# Shaping a minibinder for Rod-determining factor A

The surface this binder covers on Rod-determining factor A, from Haloferax volcanii, is rich in positive charge. It includes a loop of glycines and arginines near the start of the chain, a helical stretch offering serine, asparagine and basic side chains, and a further helix where arginines lie beside nonpolar residues.

The target sequence is: MRDSGRSVSRRGGRGPKIERIANRYGLDGLGDDLVDAWLGDGRAQRSLRELEGDVNKRLIRAALDEAGAHVLDGEAENFYRLLTGDDVTAGSRTDARNTLRERGVDVEQLEADIISYQSVYNYLKRHRNVEREDDDDDETDATEAGLATIRKLRSRLRTVTIDVVDRLVKAERVFIGAYEVEVDIRVTCTDCDTRMTPTALLSSGHCDCERERDE

The starting binder, a helical protein of 77 residues, is: SEEERERALEILKRLVKFVAEREGEELTEEQIEYYAESALHAAPGYDLIPALDQIAEELDLTPSTYVAGERFIEENQ

Backbone model:
């Protein structure tokens, strides 16, 4: 006799997001896979960023499989890039969302379920109590840190915008159908008028004014 | 500093409880500590806004609850 009410009723127990998404997407053993890959037990150690990508690609593949879509090799990886990539135009991201919806995926739920490497780390460290002797990742990455900061601020602006619009719709001051919020940031070099995304500028390190003449 | 860490953690525990209750979740003290400590790890310089971002991810906060959490931080800093 199966009874799912137990997980909700004494609901002082959400549990870590990793376990909730594993359950929702039928990813048995996800937590153990993360521990093994983090420690390098029987396989090469993987970084938190690699584990982040691994989990999220598995989520997308599982969502496509459940919707009955035939999943081609590399499709989950491509959708992951299109949904989350810093260098993806709003138009491309919208097209990817619509494609997933047409294939039967609940895109809003999928996007809410995408996890960060911080959530992976906290799961491993604080829930599974797994320590790794060192995490030697000082490659990084003022550029990566800057992009992460910008990504967080875009997400926050989207969240606040949704709250404002929803409140005004509820108050009957704004009238709109189903909607999405997209936040685009443009950096314009005032010397050459090149317009760039933050990702394009920070990843390349320059605008078009002075093409690098030496390497 | 250690004093800043303790203060931040105390605020984050109250924040976690506040936002969870708005979402209809009743967390145990162990869970509150888990989410607050996880959020503190994500808060360089003990900036509570990045910590709220981590809490929002872990608890799937609605936009309304996220904004309420932001206000909570402003009132308790």
């Amino acid at each position: 006799m199966r009874d799912s009410g137990r997980s909700v009723s004494r609901r002082g127990g959400r549990g870590p997001k990793i376990e909730r998404i594993a359950n929702r997407y039928g990813l048995d053993g996800l937590g153990d896979d993360l521990v093994d890959a983090w420690l390098g037990d029987g396989r090469a150690q993987r970084s938190l960023r690699e584990l982040e990508g691994d989990v999220n690609k598995r989520l997308i593949r599982a969502a496509l499989d459940e919707a009955g879509a035939h999943v081609l090799d590399g499709e989950a990886e491509n959708f992951y890039r299109l949904l989350t990539g810093d260098d993806v135009t709003a138009g491309s991201r919208t097209d990817a969302r619509n494609t997933l919806r047409e294939r039967g995926v609940d895109v809003e739920q999928l996007e809410a379920d995408i996890i960060s490497y911080q959530s992976v780390y906290n799961y491993l460290k604080r829930h599974r109590n797994v320590e790794r002797e060192d995490d030697d990742d000082d490659e990084t990455d003022a550029t990566e840190a800057g992009l992460a900061t910008i990504r967080k601020l875009r997400s926050r602006l989207r969240t606040v915008t949704i709250d404002v619009v929803d409140r005004l719709v509820k108050a009957e001051r704004v009238f709109i159908g189903a909607y999405e919020v997209e936040v685009d940031i443009r950096v314009t070099c005032t010397d050459c008028d090149t317009r760039m995304t933050p990702t394009a500028l920070l990843s390349s390190g320059h605008c078009d004014c002075e093409r690098e003449r030496d390497e | 500093s250690e004093e800043e860490r303790e203060r931040a953690l105390e605020i984050l525990k109250r924040l976690v409880k506040f936002v969870a209750e708005r979402e209809g979740e009743e967390l145990t003290e162990e869970q509150i500590e888990y989410y607050a400590e996880s959020a503190l790890h994500a808060a360089p310089g003990y900036d509570l806004i990045p910590a709220l971002d981590q809490i929002a991810e872990e608890l799937d906060l609605t936009p309304s609850t996220y904004v309420a959490g932001e206000r909570f931080i402003e009132e308790n800093q």

Every structure and every change in binding described here comes from a computer model's assessment of predicted interfaces, not from measurement. Each step makes one or more substitutions in the running best, and they carry forward only if the result is a better predicted binder.

## 1. Tyr34 to Leu

Q: Tyr34, in the binder's second helix, rests against target Pro16, Arg126 and His127. What happens if it becomes leucine?

A: The substitution is predicted to be damaging. Leucine still meets target Arg126 and His127 but misses Pro16, suggesting that the longer aromatic side chain serves to bridge the target's loop and helix.

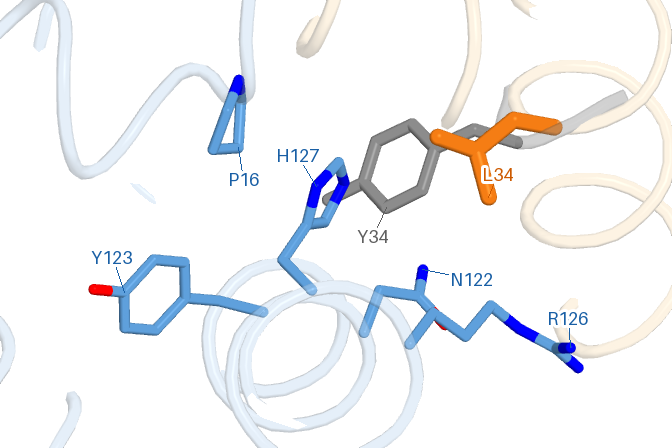
Tyr34 to Leu, with the old side chain in gray, the new in orange, and target Pro16, Asn122, Tyr123, Arg126 and His127 in blue. Only one of the repeated predictions is pictured each time, with dashes for its possible hydrogen bonds; a bond that most other predictions lack is treated as absent in the text.

## 2. Tyr34 to Asp, Pro63 to Ser, Ser64 to Glu

Q: Binder Tyr34 spans target Pro16, Arg126 and His127. In the binder's fourth helix, Pro63 lies against target Thr159, Ile162 and Asp163, and Ser64 grazes that aspartate. How do aspartate, serine and glutamate fare in their respective places?

A: The calculation strongly disfavors them. No reliable binding arrangement emerges. Replacing two rings with small polar groups may remove useful packing, but the blame cannot be divided.

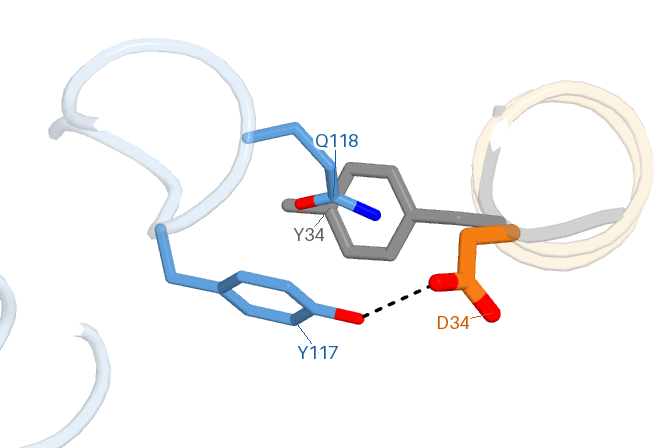
Tyr34 to Asp, with the earlier binder overlaid on the new pose, near target Tyr117 and Gln118.

## 3. His41 to Glu

Q: His41, in the binder's second helix, leans on target Tyr121. What does glutamate do here?

A: It is predicted to be tolerated, without a gain, so histidine stays. Glutamate hydrogen-bonds to target Tyr121 and forms salt bridges with Lys125 and Arg126. Perhaps the cost of stripping water from these charges cancels their attraction.

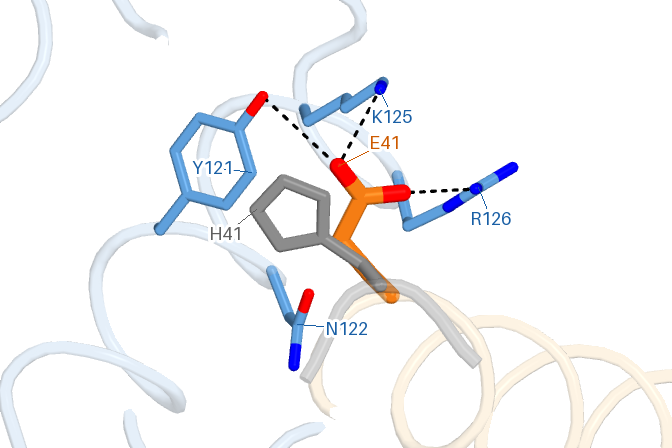
His41 to Glu beside target Tyr121, Asn122, Lys125 and Arg126.

## 4. Ile49 to Tyr

Q: Ile49, in the binder's third helix, sits against target Arg156. How does tyrosine compare?

A: It underperforms in silico. The tyrosine finds no consistent partner on the target. Aromatic rings can stack with arginine, but the compact isoleucine seems to fit this spot better.

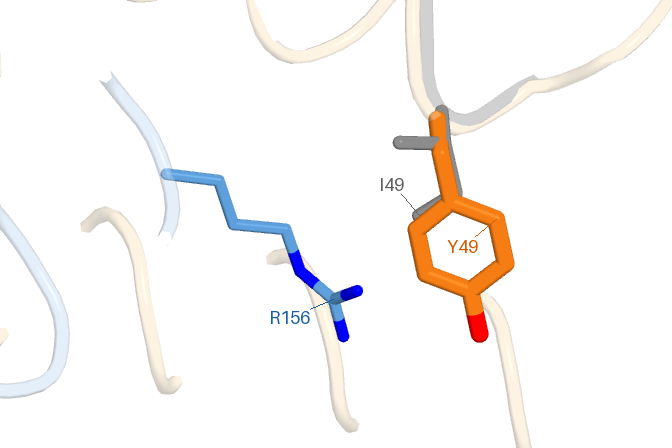
Ile49 to Tyr with target Arg156.

## 5. Tyr34 to Trp, Tyr35 to Trp, Glu57 to Ser

Q: Binder Tyr34 touches target Pro16, Arg126 and His127, and its neighbor Tyr35 hydrogen-bonds to the backbone of target Gly15. Glu57, in the binder's third helix, engages target Lys17, Ile115, Ser116 and Ser119. What if both tyrosines become tryptophan and the glutamate becomes serine?

A: The result is a far poorer predicted binder, which the model cannot place with confidence. Crowding by larger rings and lost hydrogen bonds are both plausible causes.

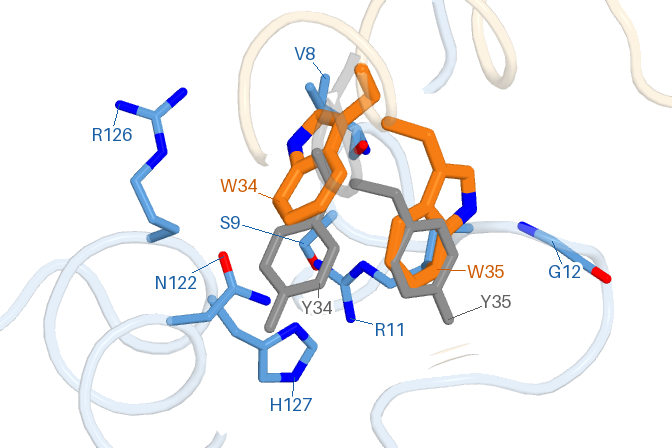
Tyr34 to Trp and Tyr35 to Trp, with target residues including Arg11, Gly12, Asn122, Arg126 and His127.

## 6. Leu59 to Glu

Q: Leu59 ends the binder's third helix, its backbone hydrogen-bonded to target Arg14. What follows from putting glutamate there?

A: The change is expected to hurt. A salt bridge to target Arg14 forms, but binder Tyr34 loses target Pro16 and binder Tyr35 loses target Gly15. The new charge pair may draw the target's loop into a less favorable position.

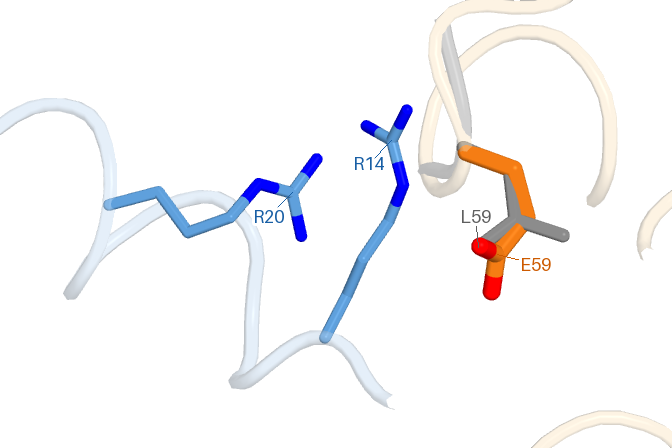
Leu59 to Glu near target Arg14 and Arg20.

## 7. Leu59 to Trp

Q: Suppose the same binder leucine, with its backbone bond to target Arg14, becomes tryptophan. What then?

A: The calculation disfavors it, and the modelled placement is too uncertain to supply contacts. Since both charge and bulk do poorly, a medium-sized nonpolar side chain may suit this position.

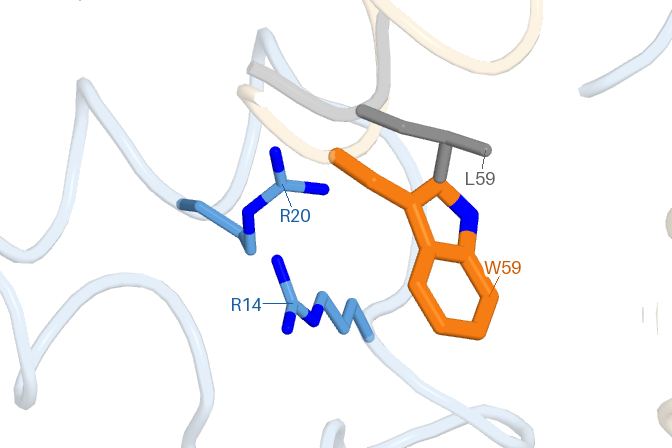
Leu59 to Trp near target Arg14 and Arg20.

## 8. Gln31 to Asp

Q: Gln31, in the binder's second helix, hydrogen-bonds to the backbone of target Gly12 and touches Gly13. What does aspartate change?

A: This substitution is predicted to be advantageous and enters the running best. Asp31 stays against target Gly13 and now hydrogen-bonds to the backbone of Arg14 and Gly15. A short side chain ending in a carboxylate readily accepts bonds from consecutive backbone NH groups, which probably steadies this loop.

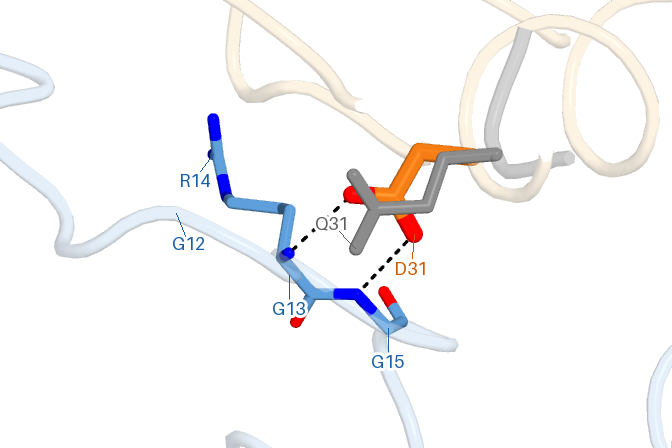
Gln31 to Asp alongside target Gly12, Gly13, Arg14 and Gly15.

## 9. Glu25 to Ile, Gly45 to Glu, Gln54 to Met

Q: In the binder's loops, Glu25 forms a salt bridge with target Arg14, while Gly45 has no regular partner. Gln54, in its third helix, hydrogen-bonds to target Ser119. What comes of isoleucine, glutamate and methionine, respectively?

A: The set is about neutral in silico and is not retained. Binder Ile25 lies against target Arg14, binder Met54 meets target Gln118 and Ser119, and binder Glu45 remains unengaged. Gains and losses could be hiding each other.

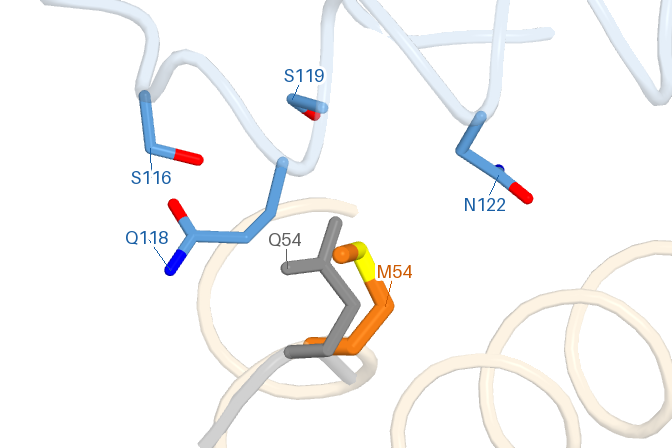
Gln54 to Met among target Ser116, Gln118, Ser119 and Asn122.

## 10. Gln54 to His

Q: Binder Gln54 still bonds to target Ser119. How does histidine fare in its place?

A: It makes a poorer predicted binder. Histidine bonds to target Asn122 instead, and binder Ser38 loses its hold on that asparagine. The ring appears to abandon one partner only to compete for another.

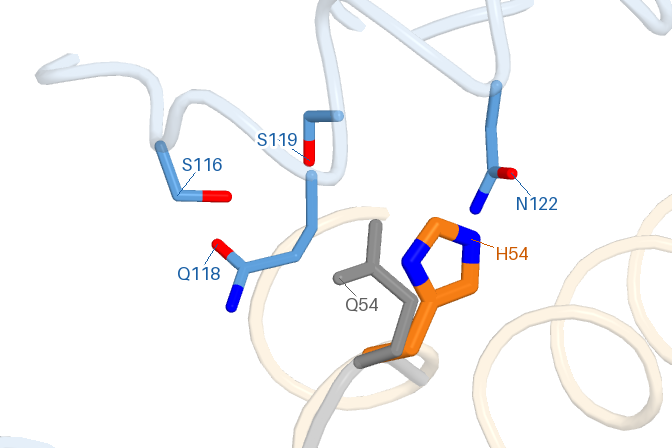
Gln54 to His among target Ser116, Gln118, Ser119 and Asn122.

## 11. Tyr35 to Leu

Q: In the running best, binder Tyr35 rests on target Arg14 and hydrogen-bonds to Arg20 and the Gly15 backbone. What is the effect of leucine?

A: The model tolerates it, with about the same result, and tyrosine is kept. Leucine makes no lasting contact with the target. The contacts do not explain why losing these interactions costs so little.

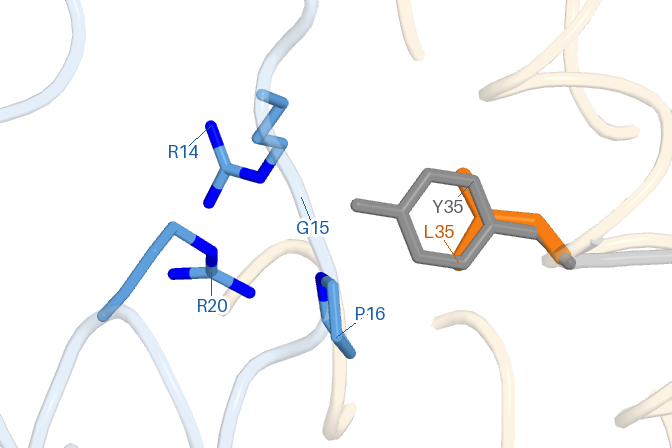
Tyr35 to Leu with target Arg14, Gly15, Pro16 and Arg20.

## 12. Asp31 to Gln, Tyr35 to Phe, Asp60 to Tyr

Q: Binder Asp31 and Tyr35 both engage target Arg14 and Gly15. Asp60, in a binder loop, forms salt bridges with target Arg14, Lys17 and Arg20, although it lies near the target's like-charged Asp113. What do glutamine, phenylalanine and tyrosine bring, in that order?

A: Together they are predicted to be severely damaging, and no dependable pose results. The set undoes step 8 and removes negative charge facing a basic patch. That is a likely cause, though no substitution is isolated here.

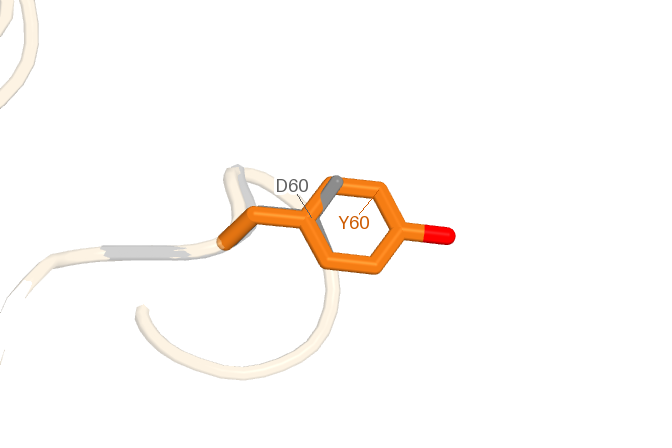
Asp60 to Tyr, with the earlier binder overlaid on the new pose.

## 13. Gln54 to Asp

Q: What if binder Gln54, the hydrogen-bond partner of target Ser119, becomes aspartate?

A: The design underperforms in silico. Aspartate bonds to target Asn122, and the binder shifts on the surface. Histidine also gives up target Ser119, whereas methionine keeps it, so staying in touch with that serine may matter.

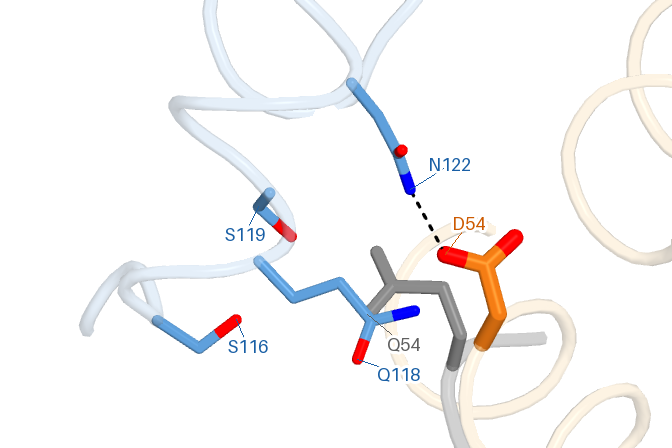
Gln54 to Asp among target Ser116, Gln118, Ser119 and Asn122.

## 14. Glu25 to Ile

Q: Binder Glu25 lies along target Arg14 and pairs with its charge. What does isoleucine do as the only substitution?

A: It is favored by the calculation and joins Asp31 in the running best. Isoleucine keeps the packing against target Arg14 without the salt bridge. A nonpolar side chain may suit arginine's hydrocarbon stem, although no new contact accounts for the gain.

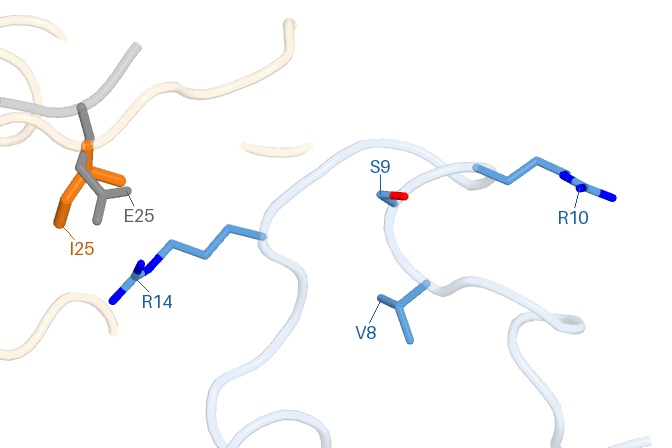
Glu25 to Ile with target Val8, Ser9, Arg10 and Arg14.

## 15. Ala39 to Gly, Gln54 to Met, Glu70 to Met

Q: Ala39, in the binder's second helix, has no consistent target contact. Binder Gln54 bonds to target Ser119, and Glu70, in the binder's fourth helix, pairs with target Arg156. What if the alanine becomes glycine and the other two become methionine?

A: The combination outperforms the running best in silico, and all three substitutions carry forward. Met54 spreads across target Gln118, Ser119 and Asn122. Binder Met70 only brushes target Val160, binder Gly39 stays unengaged, and binder Asp53 takes up a salt bridge with target Arg156. Flexible packing by Met54 is a tempting explanation, but it is never tested alone and also appears in the neutral step 9.

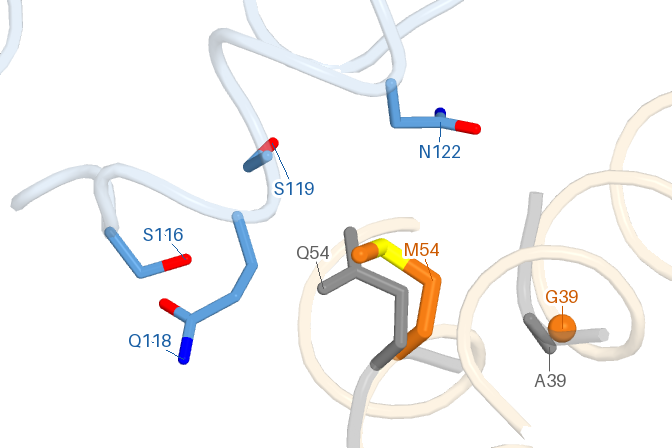
Gln54 to Met and Ala39 to Gly, with target Ser116, Gln118, Ser119 and Asn122.

## 16. Glu57 to Gln

Q: Binder Glu57 hydrogen-bonds to both the backbone and side chain of target Ser116, while its own backbone bonds to target Lys17. How does the similarly sized glutamine compare?

A: Glutamine is expected to hurt. It keeps the other bonds but trades the backbone of target Ser116 for that of Ile114. Glutamate accepts hydrogen bonds through both oxygens, and replacing one with a donor probably spoils the match.

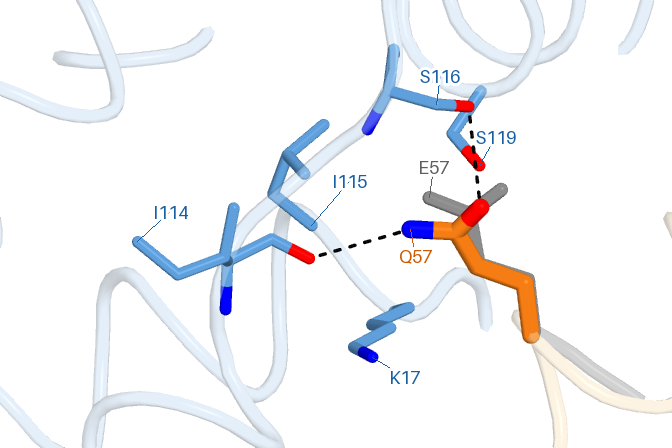
Glu57 to Gln with target Lys17, Ile114, Ile115, Ser116 and Ser119.

## 17. Tyr34 to Ser

Q: Binder Tyr34 continues to cover target Pro16, Arg126 and His127. What happens with serine, another side chain bearing a hydroxyl?

A: The calculation disfavors the swap. Serine only skims target Arg126 and His127 and misses Pro16, which points to the ring's broad surface as the useful feature.

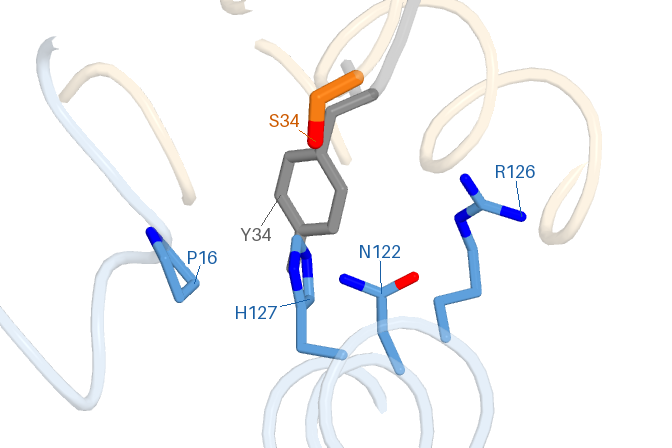
Tyr34 to Ser with target Pro16, Asn122, Arg126 and His127.

## 18. Tyr34 to Leu

Q: The binder has changed since step 1, though Tyr34 still meets target Pro16, Arg126 and His127. How does leucine fare in this setting?

A: Once again it gives a poorer predicted binder. Leucine retains only target His127, and binder Asp60 loses its salt bridges to target Lys17 and Arg20. The same outcome in two backgrounds supports the idea that tyrosine's reach matters.

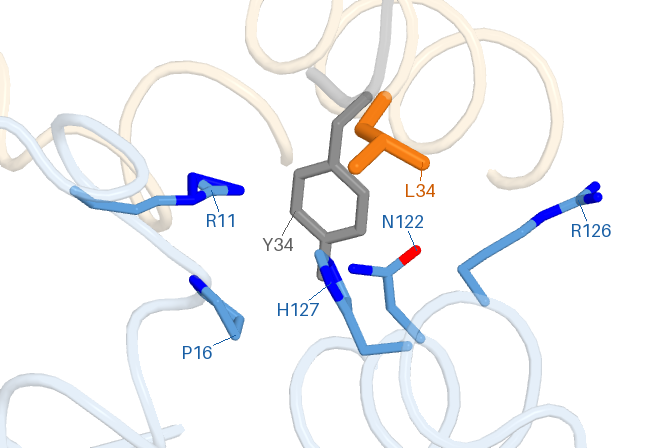
Tyr34 to Leu with target Arg11, Pro16, Asn122, Arg126 and His127.

## 19. Arg71 to Lys

Q: Arg71, in the binder's fourth helix, sits near the likewise positive target Arg167. What difference does lysine make?

A: Predicted binding is essentially unchanged, so arginine remains. Lysine puts the same charge near target Arg167, presumably leaving any repulsion in place.

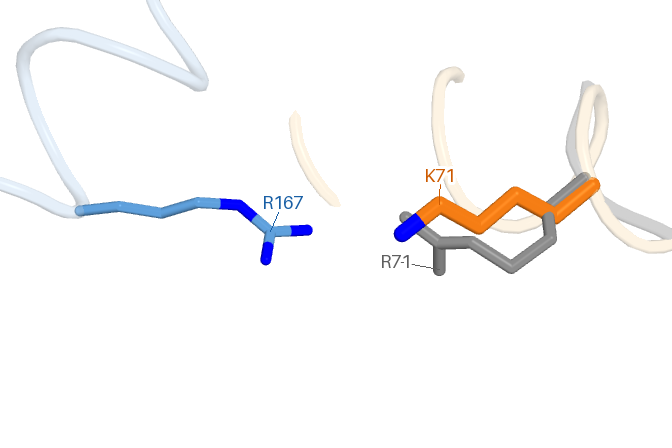
Arg71 to Lys near target Arg167.

## The resulting design and its lessons

The best design overall is the one from step 15: SEEERERALEILKRLVKFVAEREGIELTEEDIEYYAESGLHAAPGYDLIPALDMIAEELDLTPSTYVAGMRFIEENQ

It carries Glu25 to Ile, Gln31 to Asp, Ala39 to Gly, Gln54 to Met and Glu70 to Met. It is a far better predicted binder than the starting design, and its interface is modelled with confidence.

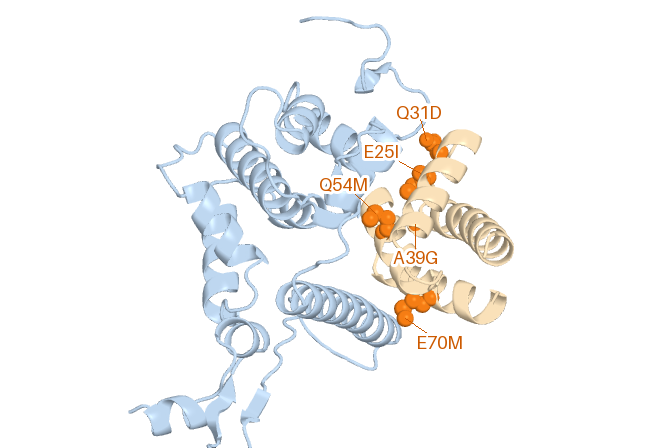
The whole final complex, with the target in pale blue, the binder in pale orange, and side chains that differ from the start as orange spheres.

Along the target's glycine-rich loop, the predictions favor aspartate at binder position 31 to accept backbone hydrogen bonds, and isoleucine at 25 to lie against target Arg14. Each is favored as a single substitution. They also favor tyrosine at binder position 34, joining target Pro16 to Arg126 and His127.

At the middle of the site, the predictions prefer glutamate at binder position 57, facing target Ser116. Binder position 54 seems to need a long, neutral side chain that meets target Ser119, either glutamine or, with its accompanying substitutions, methionine. Aliphatic residues are preferred over the alternatives tried at binder positions 49 and 59. Binder Asp60, beside target Lys17 and Arg20, and binder Pro63, against target Thr159 and Ile162, look worth keeping, though both are changed only in groups. Binder positions 35, 41 and 71 tolerate the single substitutions tried.

The calculations argue against shrinking binder Tyr34, neutralizing Glu57, placing histidine or aspartate at 54, or putting large aromatics at 49 or 59. They also give no reason to add acids simply because the target is basic: the new salt bridges from binder positions 41 and 59 bring no predicted gain. Negative charge is most clearly favored where it also makes well-placed hydrogen bonds to the target's backbone.